# Editing a minibinder against a bacterial VTC domain-containing protein

Target sequence: MRPSSVKPKVTTPAPAHETDAERRHEHRFQVSESIARLVMRTTANNLPLSRDDRPYQWSTTTYCDTVAWSIFRAAEKGSAMQLRIREYHRTRPREVLNPGTAWIEFKDDEQDTSLKERFGVSMEVARAFLRGDATLPEDHGLAERASLLLRDGARPVAVTQYNRLAYNSLDSSLRITADHNLMYFALPWETRNDGDTEPSPLGSLLAMEPDVIVEMKWYGELPHWAVDLHAYLRESTREERPSKFIVAMRWLLGETDGTKKSKKK

Starting binder, the first template for editing: MSDSDKEEFMKLFQELFKLFRKGGKKDSPGFQELWKLYEEFMDKEDEIKFDGEPDEEDEEELEEMFEKLMKLLKKLFREAQKER

In silico complex, binder last:
């Protein structure tokens, strides 16, 4: 018997779903406030603001990892599937996992490139997903790969907050952002497992970033002005910048001093 | 408040934070006061960026808050040095 073309189940509308068209280059630069201001002024002359109604927006990101820290260890080797919850606010929230729209994000990092997929859902649904009480579409996407992480006991472990200024090209081929006031927090496990709908308090402050993180994400070829900007940023950055996830986890696990990145032996 | 003033503050804040973490005093009353004042400063910056163009009163309030921040930071550094 052939399946009907009519969907049998009437439910709420499907969640918003965003997937990168292709794998993007992603370069991160740690620079002073004055350099970031110059870079973002040049950017504003060439790209429009992203489509919110104000230049700056706070991003609060809750990162997950397994009991064995397997996502972090893979990330340090240059290849990881991140699972995270992102929420946006006009002002900095003092709590996490707040009521409202949650973006469940899956990010496949490979060296200096990435591919991202995300679903916009209510925070209630995001919490249910993390508990294994709700599912997302099961097509051959990053969501399918991320379900394995939940079975391996992936759970919220760390939080970042920052105030982001963002510009996107009209064809979405180039995005330049500056992240100000970047902060890292722990997230206690018991709070994460509550099943309660209440927002969670931020855990202990792990670190503050005194610098601005400028990110360039693109596919295809950069326009000439952006090649020049990239070169300027490379000359101006104080050190090679790992992802926010890697930095958060290093602070969480106490691996920020005297611990060197291990190579396989 | 200039970009260089803020950069200096942020560097000193991070250095003090590292000292308090190494000392095992993550919830020290002095650091908690500094943290709360810094959160208020960030809220004021957001308010200015959110609600339009700053006026002279807004700029004066932000400068007063920054002066309080720097005074408290320097006090905490002096106290931390005396205990060594």

All structures and binding outcomes here are computational predictions, not experimental measurements.

## Variant 1

The modeled change is p.Glu7Met + p.Glu39Arg + p.Asp43Pro + p.Lys49Tyr, and it appears to impair binding severely. No reliable complex emerges. In the template, Glu39 and Asp43 of helix 2 form salt bridges to the target's Arg94, and Glu39 also pairs with the target's Arg92. Arginine probably repels this positive patch, and proline may distort the helix.

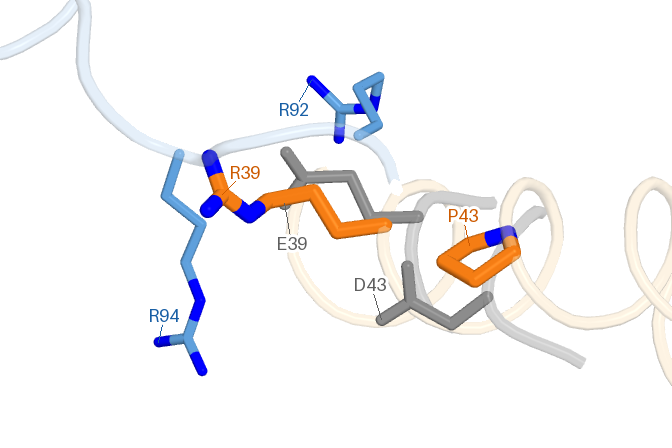
Binder edits p.Glu39Arg + p.Asp43Pro near target Arg92 and Arg94, with old side chains gray, new ones orange and target residues blue. In every panel, a dashed line is a polar contact in that particular model; the discussion ignores those that don't recur across predictions.

## Variant 2

What p.Phe13Tyr + p.Gln14Arg does to predicted binding, relative to the template, is reduce it. In helix 1, Tyr13 keeps its contact with target Met208 and adds Leu205. Arg14 gains a salt bridge to target Asp257 but gives up glutamine's hydrogen bond to the Met208 backbone. That loss, or a hydroxyl in nonpolar surroundings, may outweigh the gains.

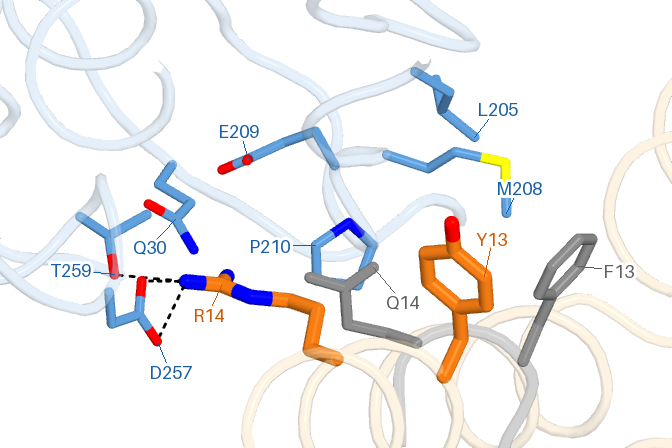
Edits p.Phe13Tyr + p.Gln14Arg with target Leu205, Met208, Pro210 and Asp257.

## Variant 3

For p.Asp3Gly + p.Lys6Met + p.Phe13Tyr + p.Phe50His, predicted binding deteriorates. Gly3 loses the salt bridge to target Arg37, and Met6 makes no lasting contact. His50 hydrogen-bonds to target Arg54 but no longer touches Arg90. Tyr13 recurs from variant 2, which makes it a suspect, although neither variant isolates it.

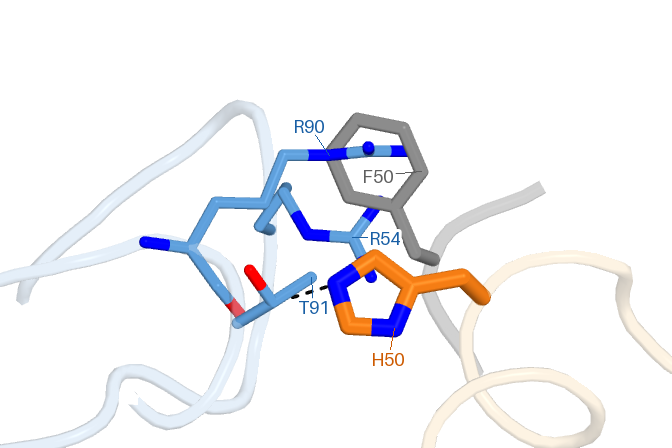
Edit p.Phe50His with target Arg54, Arg90 and Thr91.

## Variant 4

Computed affinity after p.Lys26Arg + p.Lys49Gln stands about level with the template's, so the starting design is kept. Gln49 rests against target Tyr56 as lysine did, suggesting that this contact needs no charge. Arg26, in a binder loop, gains a hydrogen bond to the target's Leu205 backbone, while binder Arg21 loses one to Leu206, perhaps an even trade.

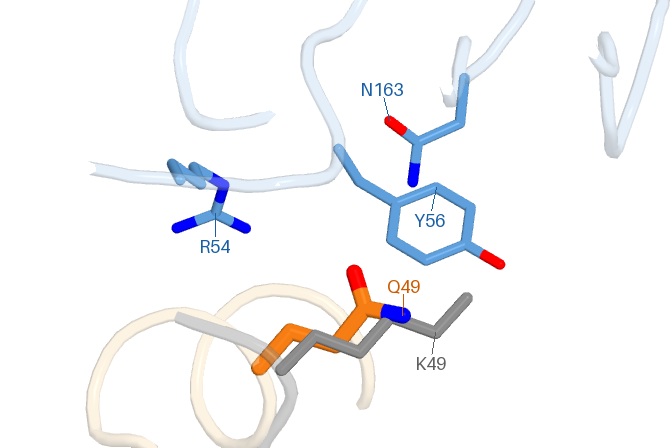
Edit p.Lys49Gln with target Arg54, Tyr56 and Asn163.

## Variant 5

In the model, p.Met10Leu + p.Lys11Phe + p.Glu39Arg + p.Met42Ser seems to hurt binding badly. The binder's placement becomes unreliable. Arg39 again replaces an acid that paired with two target arginines. Serine is also probably too small to reproduce Met42's packing against target Arg92, Asn181 and Met183.

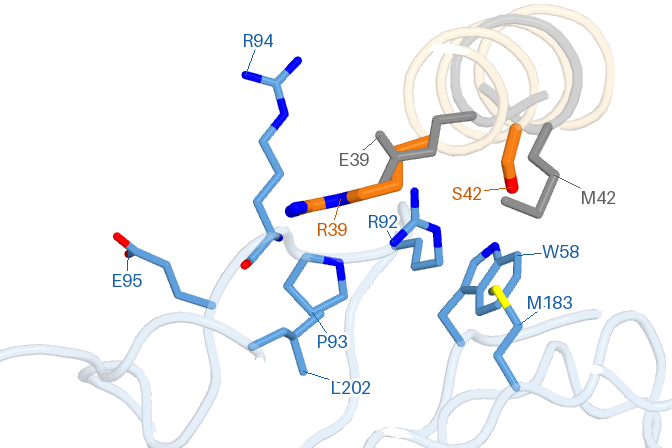
Edits p.Glu39Arg + p.Met42Ser with target Trp58, Arg92, Arg94 and Met183.

## Variant 6

Modeled next is p.Phe17Leu + p.Met42Ile, which appears to enhance binding and becomes the template. Leu17 retains target Leu205 and Ala207 but releases Leu206. Ile42 keeps target Met183 and exchanges Arg92 and Asn181 for Trp58. Binder Gln14 also gains packing against target Ala207 and Trp251. Compact hydrophobic side chains may seat the helices better, though the credit cannot be divided.

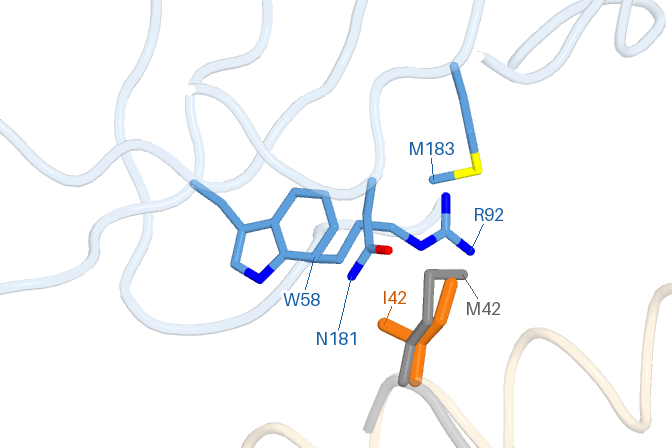
Edit p.Met42Ile with target Trp58, Arg92, Asn181 and Met183.

## Variant 7

The predicted effect of p.Glu7Lys + p.Gln14Asn + p.Glu15Tyr + p.Glu39Gln is to improve binding, and all four edits are carried forward. Glu7 paired with target Arg238 but lay close to the like-charged Asp211. Lys7 turns that repulsion into a salt bridge, a plausible source of the gain.

Asn14 preserves the hydrogen bond to the target's Met208 backbone, and Tyr15 makes no stable contact. Gln39 still lies against target Arg92 and Arg94, hydrogen-bonding to the former, so a negative charge seems dispensable here.

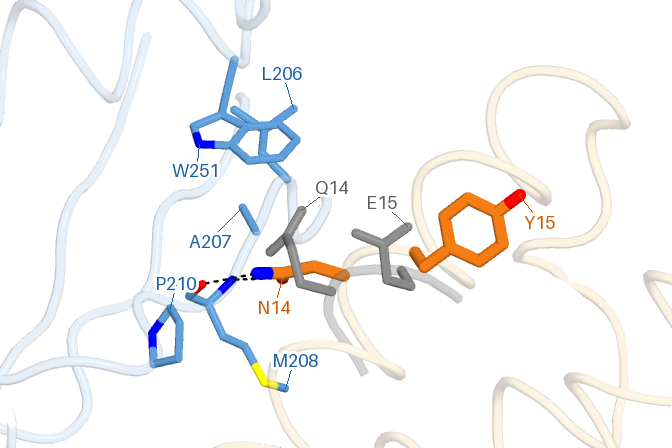
Edits p.Gln14Asn + p.Glu15Tyr with target Ala207, Met208, Pro210 and Trp251.

## Variant 8

With p.Lys7Arg + p.Tyr38Arg + p.Asp46Asn + p.Phe50Ser, modeled binding declines. Arg7 maintains the salt bridge to target Asp211, and Arg38 still touches target Met208 while hydrogen-bonding to Asn181. Asn46 loses aspartate's hydrogen bond to target Trp58, and Ser50 loses contact with target Tyr56. The missing hydrogen bond, or a charge replacing an aromatic ring beside Met208, could be responsible.

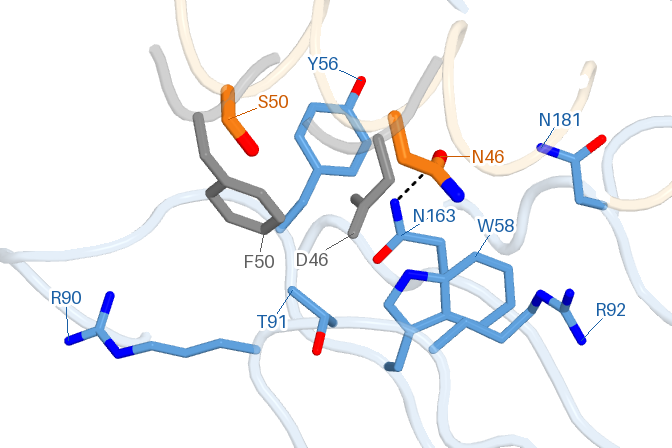
Edits p.Asp46Asn + p.Phe50Ser with target Tyr56, Trp58 and Asn163.

## Variant 9

Predicted affinity after p.Met10Ile + p.Gly23Gln + p.Lys26Met + p.Phe50Ser stands above the template's, making this the new template. Ile10 covers target Met208 and Pro210 as methionine did, while Gln23 and Ser50 have no steady partners. Met26 gives up a hydrogen bond to the target's Leu205 backbone, and binder Arg21 gains one there.

These contacts do not clearly explain the gain, although replacing glycine may steady helix 1. Ser50 also occurs in variant 8, so the phenylalanine seems expendable.

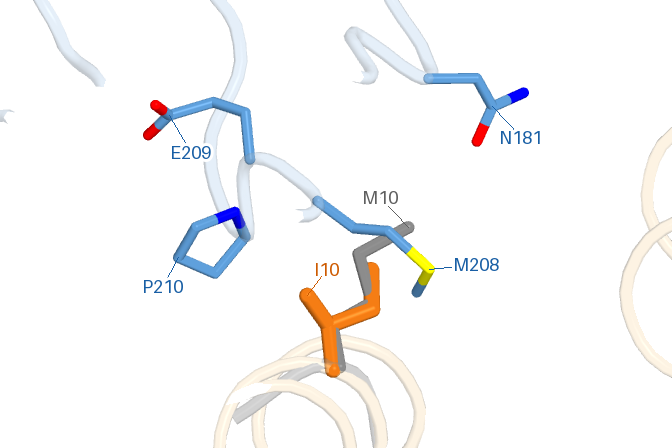
Edit p.Met10Ile with target Asn181, Met208, Glu209 and Pro210.

## Variant 10

By prediction, p.Phe13Gln + p.Gly24Asn seems to hurt binding greatly, and the template is kept. The model finds no dependable binding arrangement. Phe13 lay against target Leu205 and Met208, a nonpolar surface that glutamine probably suits poorly. Gly24 had no steady target contact, but replacing it could alter the binder's loop.

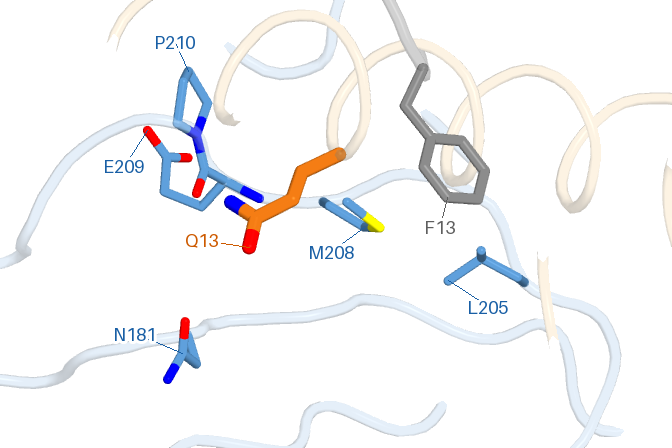
Edit p.Phe13Gln, laid onto the template's pose, with target Leu205, Met208 and Pro210.

## Variant 11

Here the model examines p.Lys49Arg + p.Asp51Glu, which appears to leave binding essentially unaffected and is not adopted. Both edits conserve charge. Arg49 takes over lysine's packing against target Tyr56, and neither acid at position 51 holds a target contact.

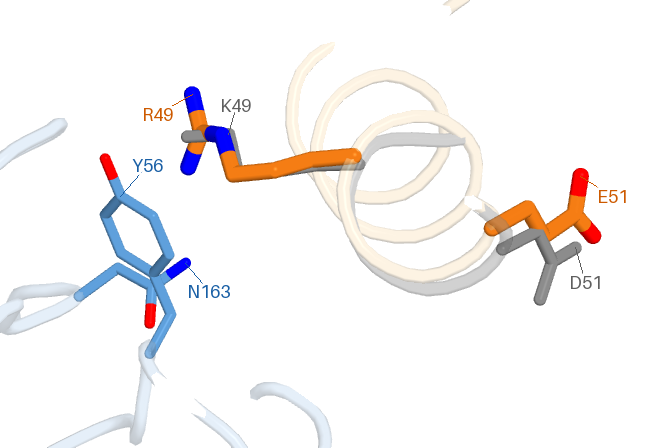
Edits p.Lys49Arg + p.Asp51Glu with target Tyr56 and Asn163.

## Variant 12

What p.Asp3Tyr + p.Lys7Trp + p.Met26Leu + p.Ile42Tyr does to computed binding is reduce it sharply. Tyr3 and Trp7 replace salt bridges to target Arg37 and Asp211 with hydrogen bonds and packing, while Leu26 has no steady contact. Tyr42 reaches target Trp58 and Asn181 but leaves Met183. Binder Gln39 and Asp43 also lose interactions with target Arg92, suggesting that the larger ring displaces helix 2.

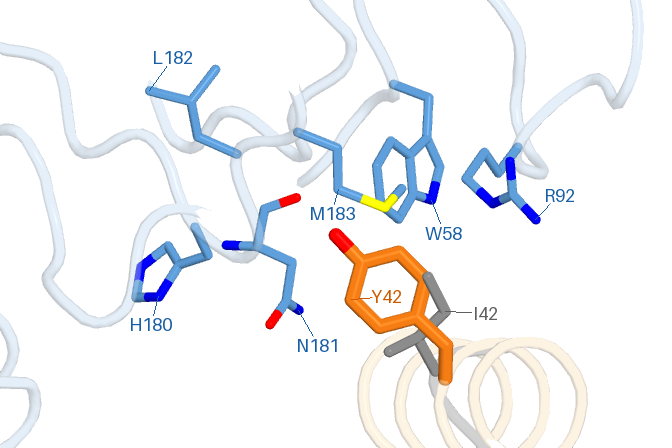
Edit p.Ile42Tyr with target Trp58, Arg92, Asn181 and Met183.

## Variant 13

For p.Lys7Gln + p.Leu17Tyr + p.Lys18Gln + p.Glu45Leu, predicted binding deteriorates markedly. Gln7 hydrogen-bonds to target Asp211 but cannot form a salt bridge. Tyr17 gains a hydrogen bond to the target's Leu205 backbone as binder Arg21 loses its own. Gln18 meets target Trp251, and Leu45 finds no partner. The lost charge pair and added bulk at position 17 are plausible costs.

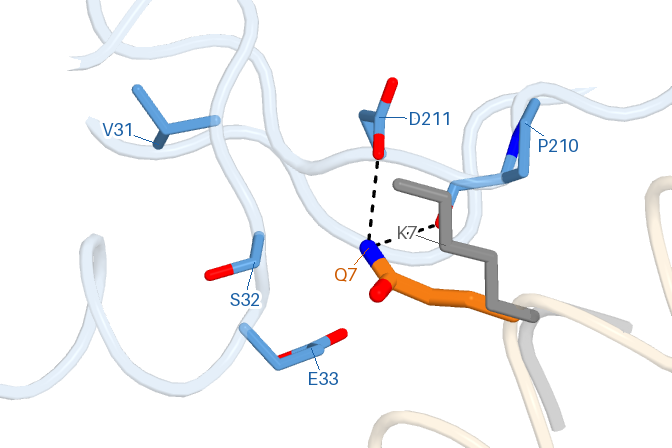
Edit p.Lys7Gln with target Ser32, Pro210 and Asp211.

## Variant 14

Modeled affinity after p.Asp3Pro + p.Lys49Arg stands roughly level with the template's, and neither edit is kept. Arg49 again lies against target Tyr56. Pro3 still touches target Glu33 but loses the salt bridge to Arg37, which therefore seems to contribute little. Proline is generally easier to accommodate at the start of a helix than within one.

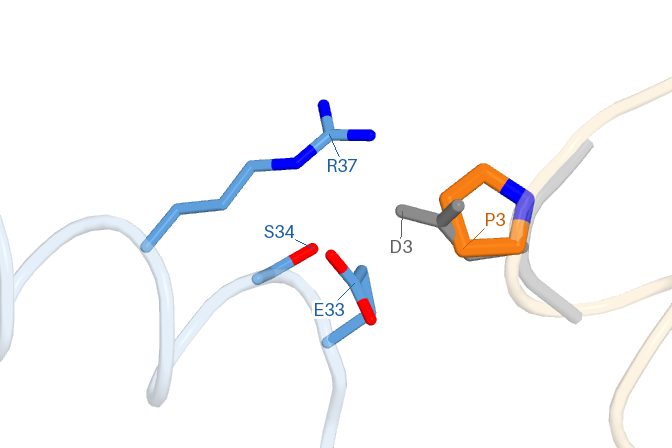
Edit p.Asp3Pro with target Glu33, Ser34 and Arg37.

## What the target wants

The best design is variant 9, which accumulates the edits of variants 6, 7 and 9. It is predicted to bind far better than the starting design, with a confidently modeled interface.

Final binder: MSDSDKKEFIKLFNYLLKLFRKQGKMDSPGFQELWKLYQEFIDKEDEIKSDGEPDEEDEEELEEMFEKLMKLLKKLFREAQKER

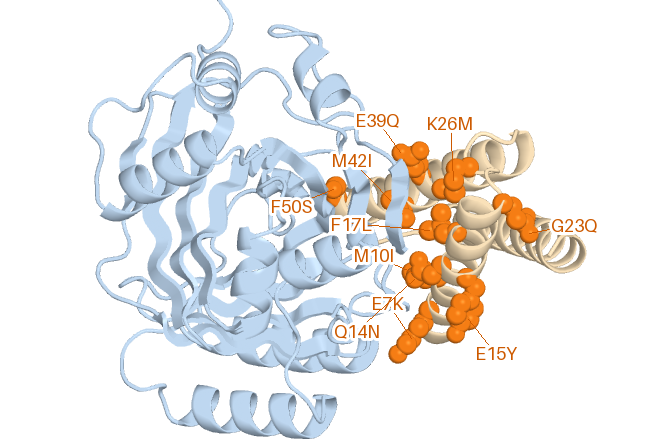
The final complex, with the target pale blue, the binder pale orange and side chains that differ from the start shown as orange spheres.

On helix 1, the predictions favor nonpolar Ile10, Phe13 and Leu17 over the target surface formed by Leu205, Met208 and Pro210. Polar residues secure its edges: binder Asn14 and Arg21 hydrogen-bond to the target backbone, and Lys7 pairs with target Asp211.

On helix 2, they favor keeping Trp35 against target Met183, Phe185 and Leu205, Tyr38 against Met208, and a medium-sized hydrophobic residue at position 42 against Met183. Neutral Gln39 and acidic Asp43 suit the target's Arg92 and Arg94, while binder Asp46 hydrogen-bonds to target Trp58 and Asn163. Binder positions 3 and 49 to 51 appear more permissive.

The predictions argue against arginine at binder position 39, proline within helix 2, tyrosine or glutamine at 13, serine or tyrosine at 42, and uncharged replacements for Lys7. Because every variant combines edits, these preferences remain inferences.